# Shaping a minibinder along a strand of a DUF6314 protein

The surface covered by this binder centred on an exposed β-strand, flanked by hydrophobic side chains and a charged loop. It belonged to a DUF6314 domain-containing protein from Roseobacteraceae. All structures and outcomes described here came from computation, not from experiment.

Target sequence: MHIRLDQFEGEWQLDRIIEDRRNDAEGRLTGVARFERAGPLELHYAEEGELVYGQQPAMIATRRYIWRGFDGEHADKIAVEFEDGRPFHVIALDRLMPDDNHQCDPDFYHVSYDFTRWPEWEAIWRVVGPSKDYRMISRYTRP

Starting binder, 89 residues: GDYDYKNIAFQKPNGKEKGIAWNLPVDIDLEPGEEYTIEEILEALEESKEKAENEVIKARIQELIDYIEENYGDSEDEYIVYYSDLGPV

The two are predicted to dock like this:
């Protein structure tokens, strides 16, 4: 199985669990993620959902990124960027469980993707810093 | 680099009403954990929009302003504001 950028396009059901070890709390988000095409090698990611975190009231949460593909020799990669175009991480599509890191001093972000059950897939984040210690699993399914 | 990218969240102190948690690169002149009126939050967001250098980000801040005006514009309550750098949501 070989996953390509185009296969992410459209809507996904999003279910997220957050395990916050710094604050001894758990969060859950249920919502929708959408990849909207902006060009032949460019998808704009947007998510919106209802976040319940610890004992706090529900919050309407949103997040956006750009997923940028490549021609030619790098067609097996997706560059994930923040919505203003700054680099975030890379997904290596030549394997079913790619991972990458992002250093944002003083914090360290690790992400792994699991595409082994495509079209269901997950992004698994581990974040550690002086005031952060959490794990987040985002699960994507087609509606 | 990307340390100005925040989750902007606010909610009532006693939890009776849905809040928001929007992830966007905004530098807001409000102290985390303190209480503010909707007018104060909107004023701070207008300042952040004016300072933003990227039109995509200005539009994103305007979306948040519009959402707050539509959903909280009549409120006279105070809200607790939180920020986090690329945190959970």
């Amino acid at each position: 199985m070989h996953i390509r950028l185009d296969q992410f396009e459209g809507e996904w059901q999003l279910d997220r669990i957050i395990e916050d070890r710094r604050n001894d709390a758990e969060g859950r988000l249920t919502g929708v993620a959408r990849f909207e095409r902006a060009g032949p090698l460019e998808l704009h990611y947007a998510e919106e959902g209802e976040l319940v975190y610890g004992q706090q009231p529900a919050m309407i949460a949103t997040r956006r990124y750009i997923w940028r593909g490549f021609d030619g020799e790098h067609a097996d990669k997706i560059a994930v960027e923040f919505e203003d175009g700054r680099p975030f991480h890379v997904i290596a599509l030549d394997r079913l469980m790619p991972d990458d890191n992002h250093q944002c001093d003083p914090d360290f972000y690790h992400v792994s993707y699991d595409f082994t059950r495509w079209p269901e897939w997950e992004a698994i984040w581990r974040v550690v810093g002086p005031s952060k210690d959490y794990r987040m699993i985002s699960r994507y399914t087609r509606p | 680099g990307d340390y100005d990218y925040k989750n902007i969240a606010f909610q009532k102190p006693n939890g009776k009403e849905k809040g928001i948690a929007w992830n966007l690169p905004v530098d807001i002149d409000l102290e985390p954990g303190e209480e503010y009126t909707i007018e104060e939050i909107l004023e701070a967001l207008e300042e952040s929009k004016e300072k933003a250098e990227n039109e995509v980000i200005k539009a994103r801040i305007q979306e948040l302003i519009d959402y707050i005006e539509e959903n909280y514009g009549d409120s006279e309550d105070e809200y607790i504001v939180y920020y986090s750098d690329l945190g959970p949501v």

The binder's second strand, through Gly19, Ala21 and Asn23, paired with the backbone of target Ala58, Ile60 and Thr62. Its second helix faced target Arg64, Glu83 and Asp84. Each trial modified the running best, initially this starting design, and was judged against it.

## The paired strand and its surroundings

Trial 1, N7W/Q11P, changed the binder's first strand, where Asn7 grazed target Arg63 and Gln11 rested on target Pro57. Predicted binding was essentially unchanged, and the starting design stayed. Trp7 packed against target Arg63 while Pro11 kept little contact with target Pro57, so a gain may have offset a loss.

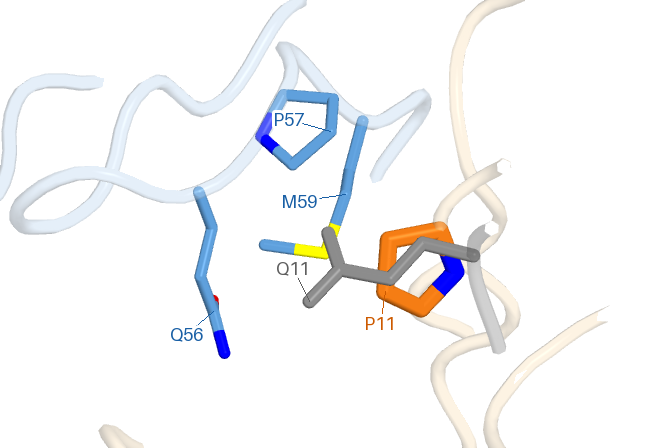
Q11P, with the old side chain in gray, the new one in orange, and target Gln56, Pro57 and Met59 in blue. Throughout, dashed lines are the polar contacts of just the one model drawn; some don't hold up in repeat predictions, and the text doesn't count them.

In trial 2, K18L/L24F replaced loop residue Lys18, which formed a salt bridge with target Glu50, and strand residue Leu24, which brushed target Glu83. The variant underperformed in silico. Leu18 lay against target Ala58, Met59 and Ile60, and Phe24 remained peripheral. The added packing perhaps could not repay the lost charge pair.

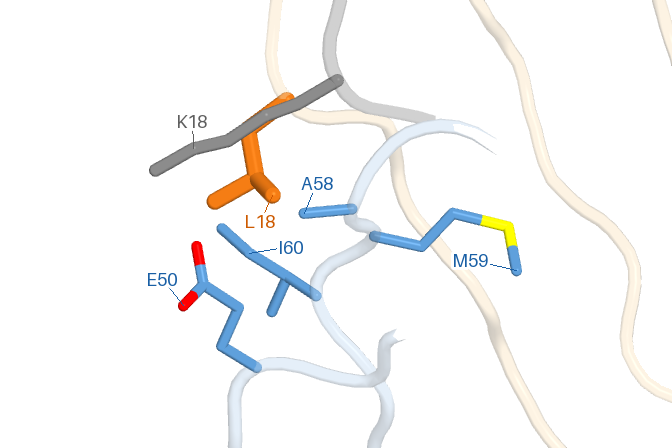
K18L beside target Glu50, Ala58, Met59 and Ile60.

Trial 3, Q11P/E63V, altered the glutamine on target Pro57 and the helical glutamate paired with target Arg64. It was computed to be highly unfavorable. The binder could not be placed reliably, leaving its contacts unknown. Since Pro11 had been tolerated alongside Trp7, suspicion fell on Val63, which lacks the charge and suits helices poorly.

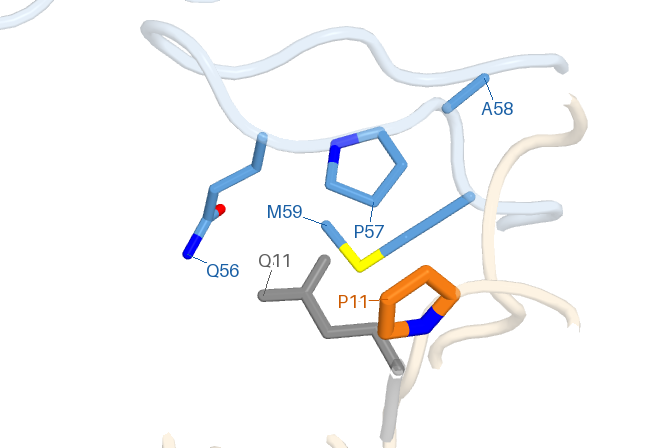
Q11P laid onto the earlier design's pose, near target Gln56, Pro57, Ala58 and Met59.

## The strands and the C-terminal tail

Trial 4 introduced I20V/P88N. Strand residue Ile20 had skimmed target Met59 and Ile60, and tail residue Pro88 had skimmed target Arg63. The pair was predicted to improve binding and became the running best. Val20 behaved much like isoleucine, while Asn88 sat loosely by target Tyr65, Tyr109 and Tyr134, and binder Asp85 gained a salt bridge to target Lys132. Removing proline may have let the tail resettle, though neither substitution was tested alone.

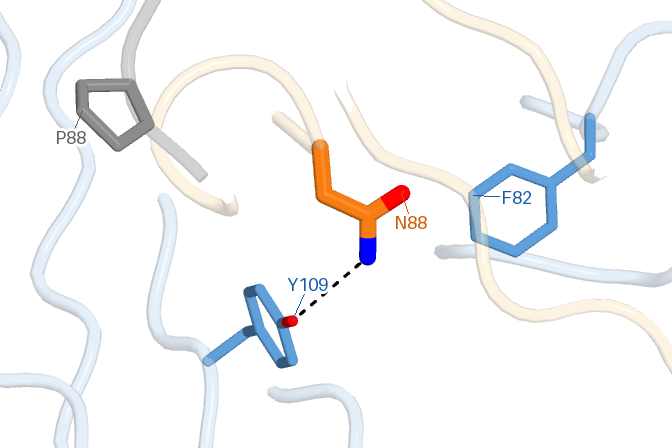
P88N near target Phe82 and Tyr109, with the old binder laid onto the new pose.

For trial 5, A21F/E55P, the sites were Ala21, lying on target Met59 and Ala61, and Glu55, a second-helix residue without a stable target partner. The result was a far poorer predicted binder. Phe21 kept the strand pairing and reached target Leu51, but binder Val56 lost its packing against target Glu83. Proline, lacking a backbone amide hydrogen, may have distorted the helix.

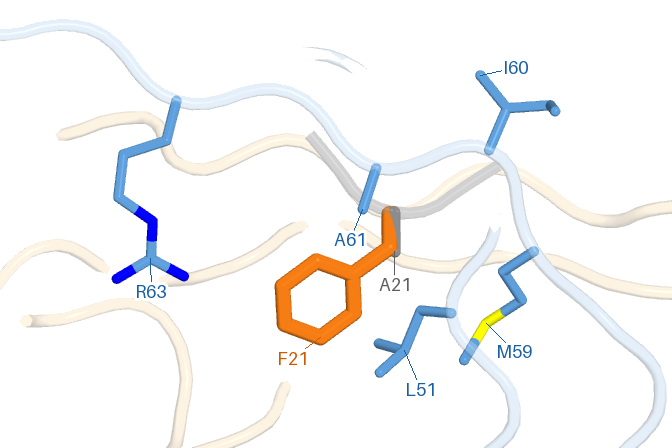
A21F among target Leu51, Met59, Ile60, Ala61 and Arg63.

Trial 6, Q11V/L24F, involved light contacts only: Gln11 now grazed target Gln56, Pro57 and Met59, and Leu24 grazed target Glu83. It underperformed severely in silico. Val11 packed against target Pro57, but Phe24 found no lasting partner, and binder Asn23 lost its backbone bond to target Thr62. Phe24, shared with trial 2, might have unsettled the second strand.

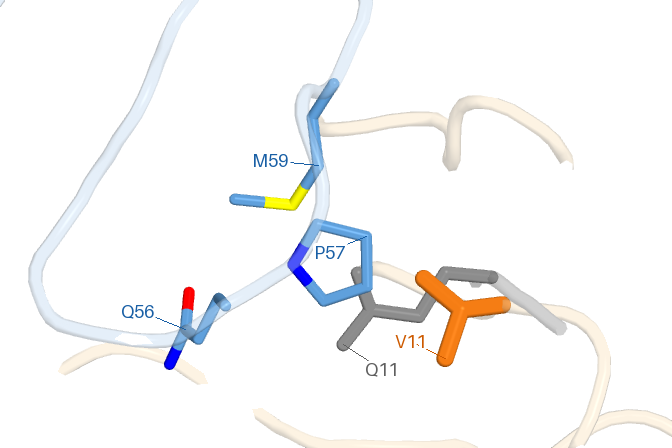
Q11V beside target Gln56, Pro57 and Met59.

W22I/N23A, in trial 7, changed the paired strand itself. Trp22 had leaned on target Thr62, while Asn23 bonded to that residue's backbone and lay against target Arg63. The substitutions were predicted to impair binding greatly. Both new residues made only glancing contact with target Thr62, suggesting that the original side chains had helped hold the backbones together.

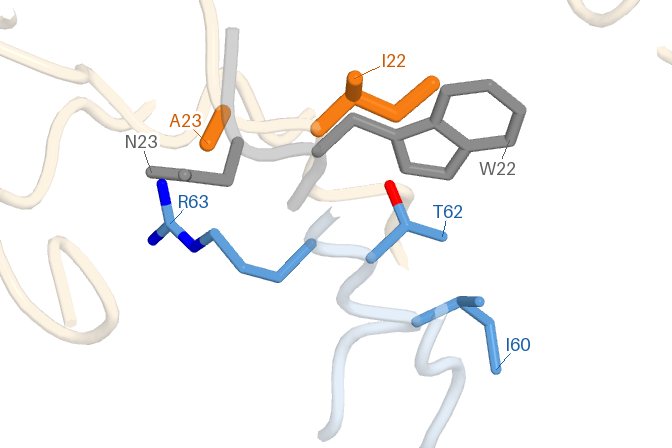
W22I and N23A opposite target Ile60, Thr62 and Arg63.

## The second helix and the tail

Trial 8, E63L/D85A, exchanged two acids: Glu63, paired with target Arg64, and Asp85, paired with target Lys132 and hydrogen-bonded to target Tyr134. This was computed to be strongly unfavorable. Leu63 and Ala85 retained only faint contacts. Nonpolar side chains probably could not substitute for the salt bridges, although each one's share was unclear.

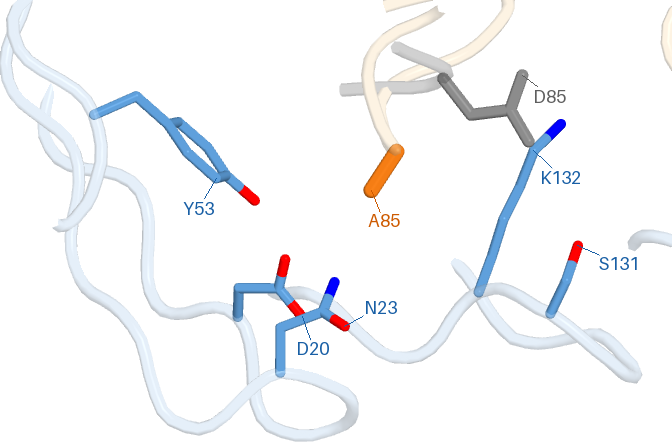
D85A near target Asp20, Asn23, Tyr53, Ser131 and Lys132.

Trial 9, E63A/L86K, replaced the partner of target Arg64 together with Leu86, which nestled among target Ile18, Asp20, Tyr53 and Tyr134. It gave a much poorer predicted binder. Ala63 had no persistent contact, and Lys86 left the patch, merely brushing target Ser131. A charge likely suited that largely hydrophobic site badly, compounding the missing salt bridge.

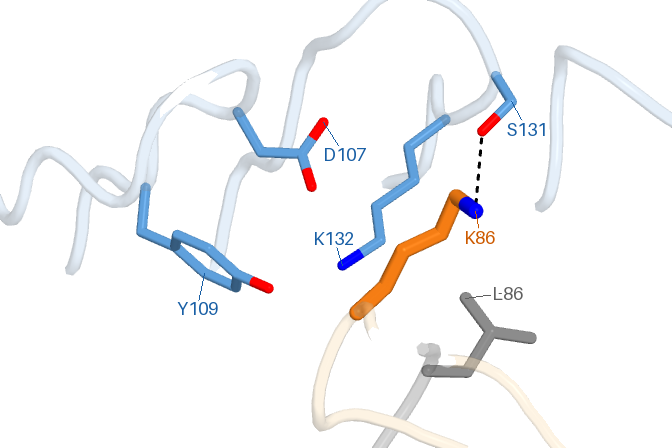
L86K near target Asp107, Tyr109, Ser131 and Lys132, with the old binder laid onto the new pose.

In trial 10, R60K/D85S changed the partner of target Lys132 and helical Arg60, which hydrogen-bonded to target Thr62 and formed a salt bridge with target Glu83, close to the like charge of target Arg64. Binding was predicted to be sharply impaired. Lys60 kept the bridge but not the hydrogen bond, and Ser85 turned to target Asn23. Lysine apparently could not reproduce the bonding of arginine's broad guanidinium group, and losing the tail's charge pair may also have mattered.

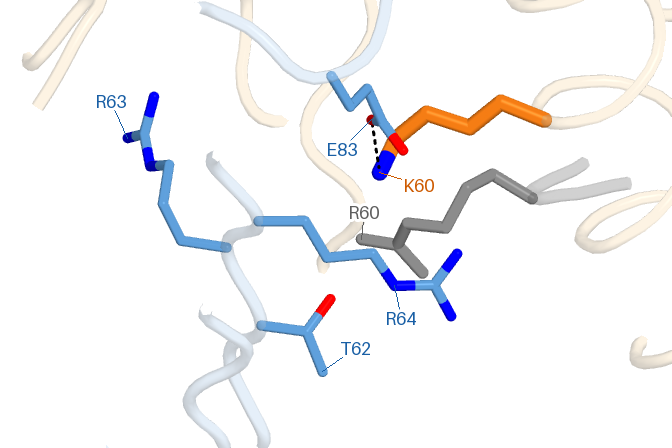
R60K facing target Thr62, Arg63, Arg64 and Glu83.

Trial 11, R60S/N88F, altered the same arginine and Asn88, then loosely touching target Tyr65, Tyr109 and Tyr134. The design underperformed by a wide margin in silico. Binder Phe88 packed extensively against target Phe82, Phe88, His102, Cys104 and Tyr109, but Ser60 offered only a hydrogen bond to target Glu83, and binder Asn23 came unpaired from target Thr62. The new tail packing seemingly could not compensate for these central losses.

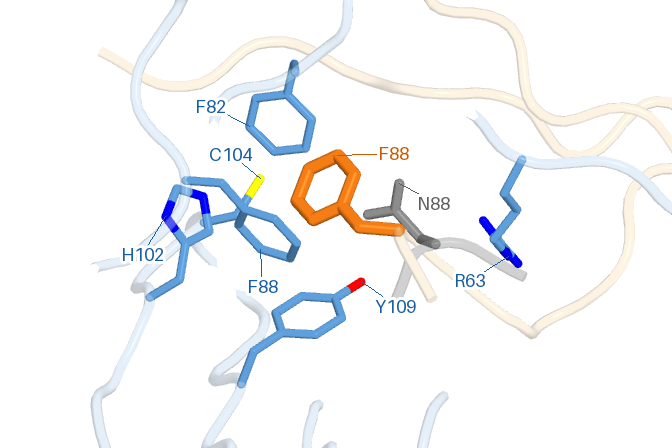
N88F among target Arg63, Phe82, Phe88, His102, Cys104 and Tyr109.

With R60W/Y82T, trial 12 replaced the arginine linking target Thr62 and Glu83, plus fourth-strand Tyr82, which hydrogen-bonded to target Gln56. The combination was computed to be very unfavorable. No dependable binding arrangement emerged, so contacts could not explain it. Bulky, uncharged tryptophan was plausibly a poor match for the polar site.

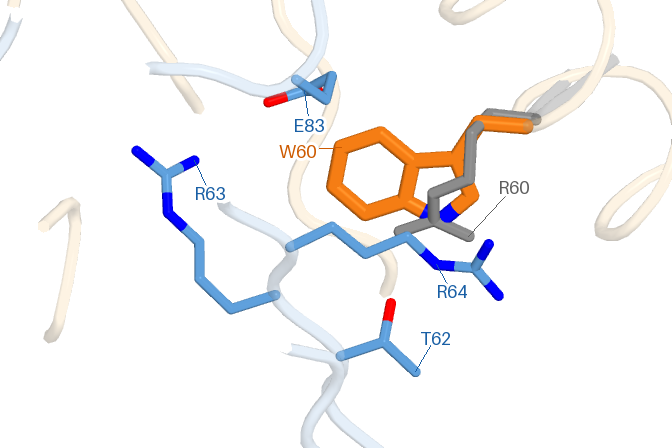
R60W with target Thr62, Arg63, Arg64 and Glu83.

## The strand face and the N-terminal loop

Trial 13, A21F/I28L, returned to the alanine on target Met59 and Ala61 and also changed Ile28, a loop residue with no consistent target contact. The variant outperformed the running best in silico and replaced it. Phe21 again extended to target Leu51 with its backbone pairing intact, while Leu28 stayed off the interface. Fuller coverage of this hydrophobic patch was the likely benefit, which pointed to Pro55 as the problem in trial 5, although an indirect effect of Leu28 remained possible.

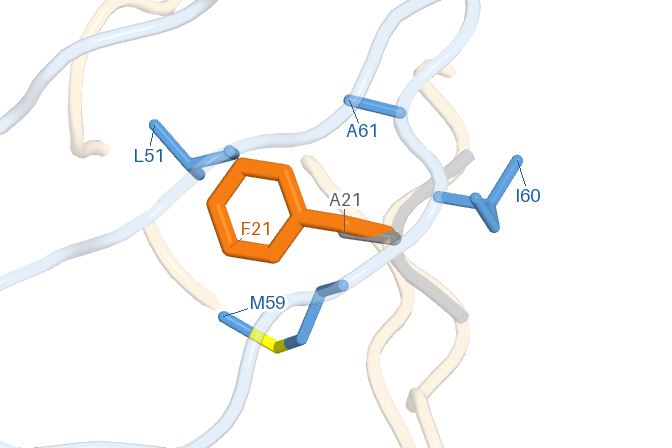
A21F against target Leu51, Met59, Ile60 and Ala61.

Trial 14 made Y3E/Q11T. Loop residue Tyr3 had a backbone hydrogen bond with target Arg86, and Gln11 lightly touched target Gln56, Pro57 and Met59. This was a better predicted binder, and both substitutions were carried forward. Glu3 rested on target Cys104, and Thr11 just reached target Pro57. These modest contacts did not explain the gain.

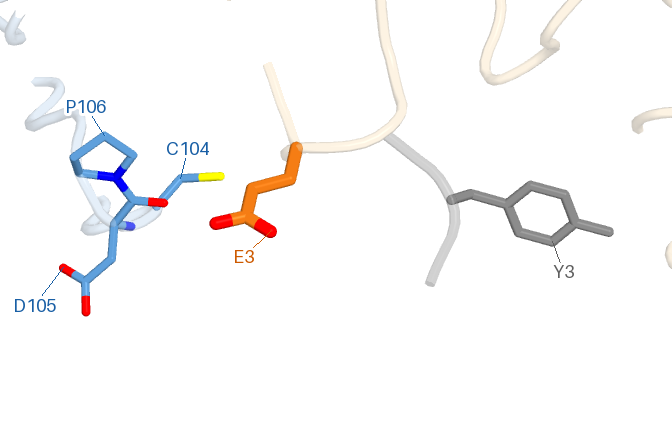
Y3E near target Cys104, Asp105 and Pro106, with the old binder laid onto the new pose.

In trial 15, G19N/V20M replaced Gly19, backbone-paired with target Ala58 and Ile60, and Val20, which skimmed target Met59 and Ile60. The change was predicted to impair binding severely. Asn19 lost the pairing, Met20 held no regular contact, and binder Trp22 slipped off target Thr62. The larger side chains may have kept the strands from approaching closely.

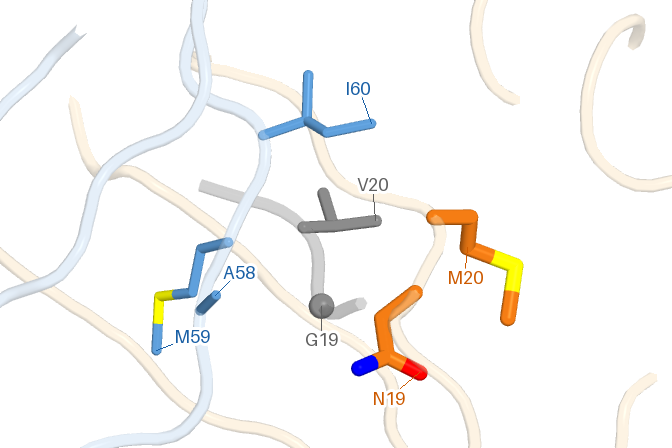
G19N and V20M alongside target Ala58, Met59 and Ile60.

Trial 16, E3S/F21L, shortened the glutamate on target Cys104 and the phenylalanine covering target Leu51, Met59 and Ala61. It was computed to be unfavorable. Ser3 lay against target Phe82, while Leu21 kept its backbone bonds but no longer packed against target Leu51. The shorter reach probably contributed.

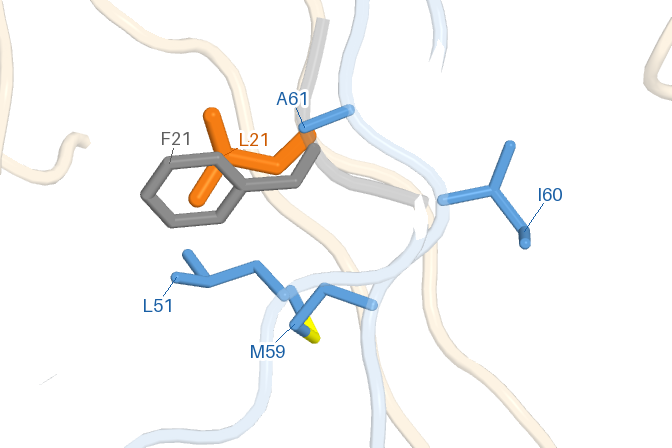
F21L beside target Leu51, Met59, Ile60 and Ala61.

Trial 17, G19P/F21L, changed that phenylalanine along with the glycine paired to target Ala58 and Ile60. The variant was a poorer predicted binder. Pro19 packed against target Met59 and kept the bond to target Ile60 but lost that to target Ala58, consistent with proline's inability to donate a backbone hydrogen bond. Leu21 again fell short of target Leu51, so both pairing and packing may have suffered.

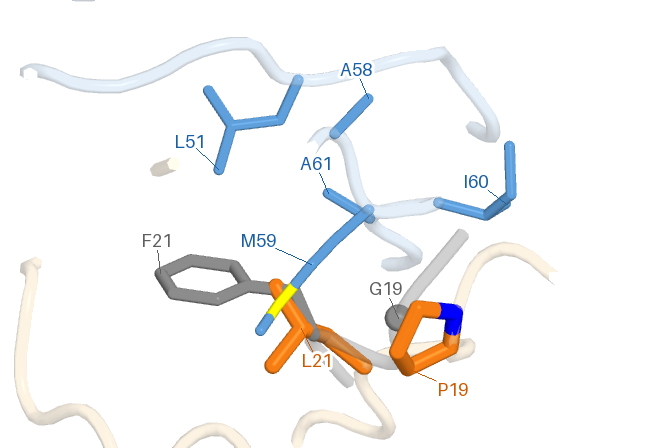
G19P and F21L with target Leu51, Ala58, Met59, Ile60 and Ala61.

## The interface as a whole

The overall best was the design from trial 14, carrying Y3E/Q11T/I20V/A21F/I28L/P88N. It was a far better predicted binder than the start, with a confidently modelled interface.

Final binder: GDEDYKNIAFTKPNGKEKGVFWNLPVDLDLEPGEEYTIEEILEALEESKEKAENEVIKARIQELIDYIEENYGDSEDEYIVYYSDLGNV

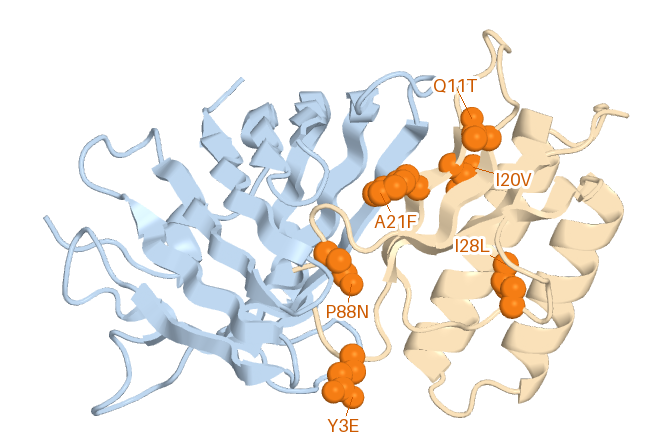
The final complex, with the target in pale blue, the binder in pale orange and side chains that differ from the start as orange spheres.

The predictions favored a binder strand paired with target Ala58, Ile60 and Thr62. On the binder, that meant glycine at 19, an aromatic side chain at 21 long enough to reach target Leu51, and retention of Trp22 and Asn23. Around this core they favored complementary charges: binder Lys18 for target Glu50, binder Arg60 for target Glu83, binder Glu63 for target Arg64, and binder Asp85 for target Lys132.

The ends of the chain completed the modelled site. Binder Asp2 and Asp4 paired with target Arg86, binder Leu86 covered target Ile18 and Tyr53, and binder Val89, following Asn88, lay against target Tyr109, Trp125, Tyr134 and Met136.

The predictions argued against replacing Arg60, even with lysine, and against removing the salt bridges, charging position 86, placing phenylalanine at 24, or putting proline in the paired strand or second helix. Because substitutions came in pairs, these preferences remained inferences. Overall, added hydrophobic contact was favored only when the strand pairing and the helix contacts survived.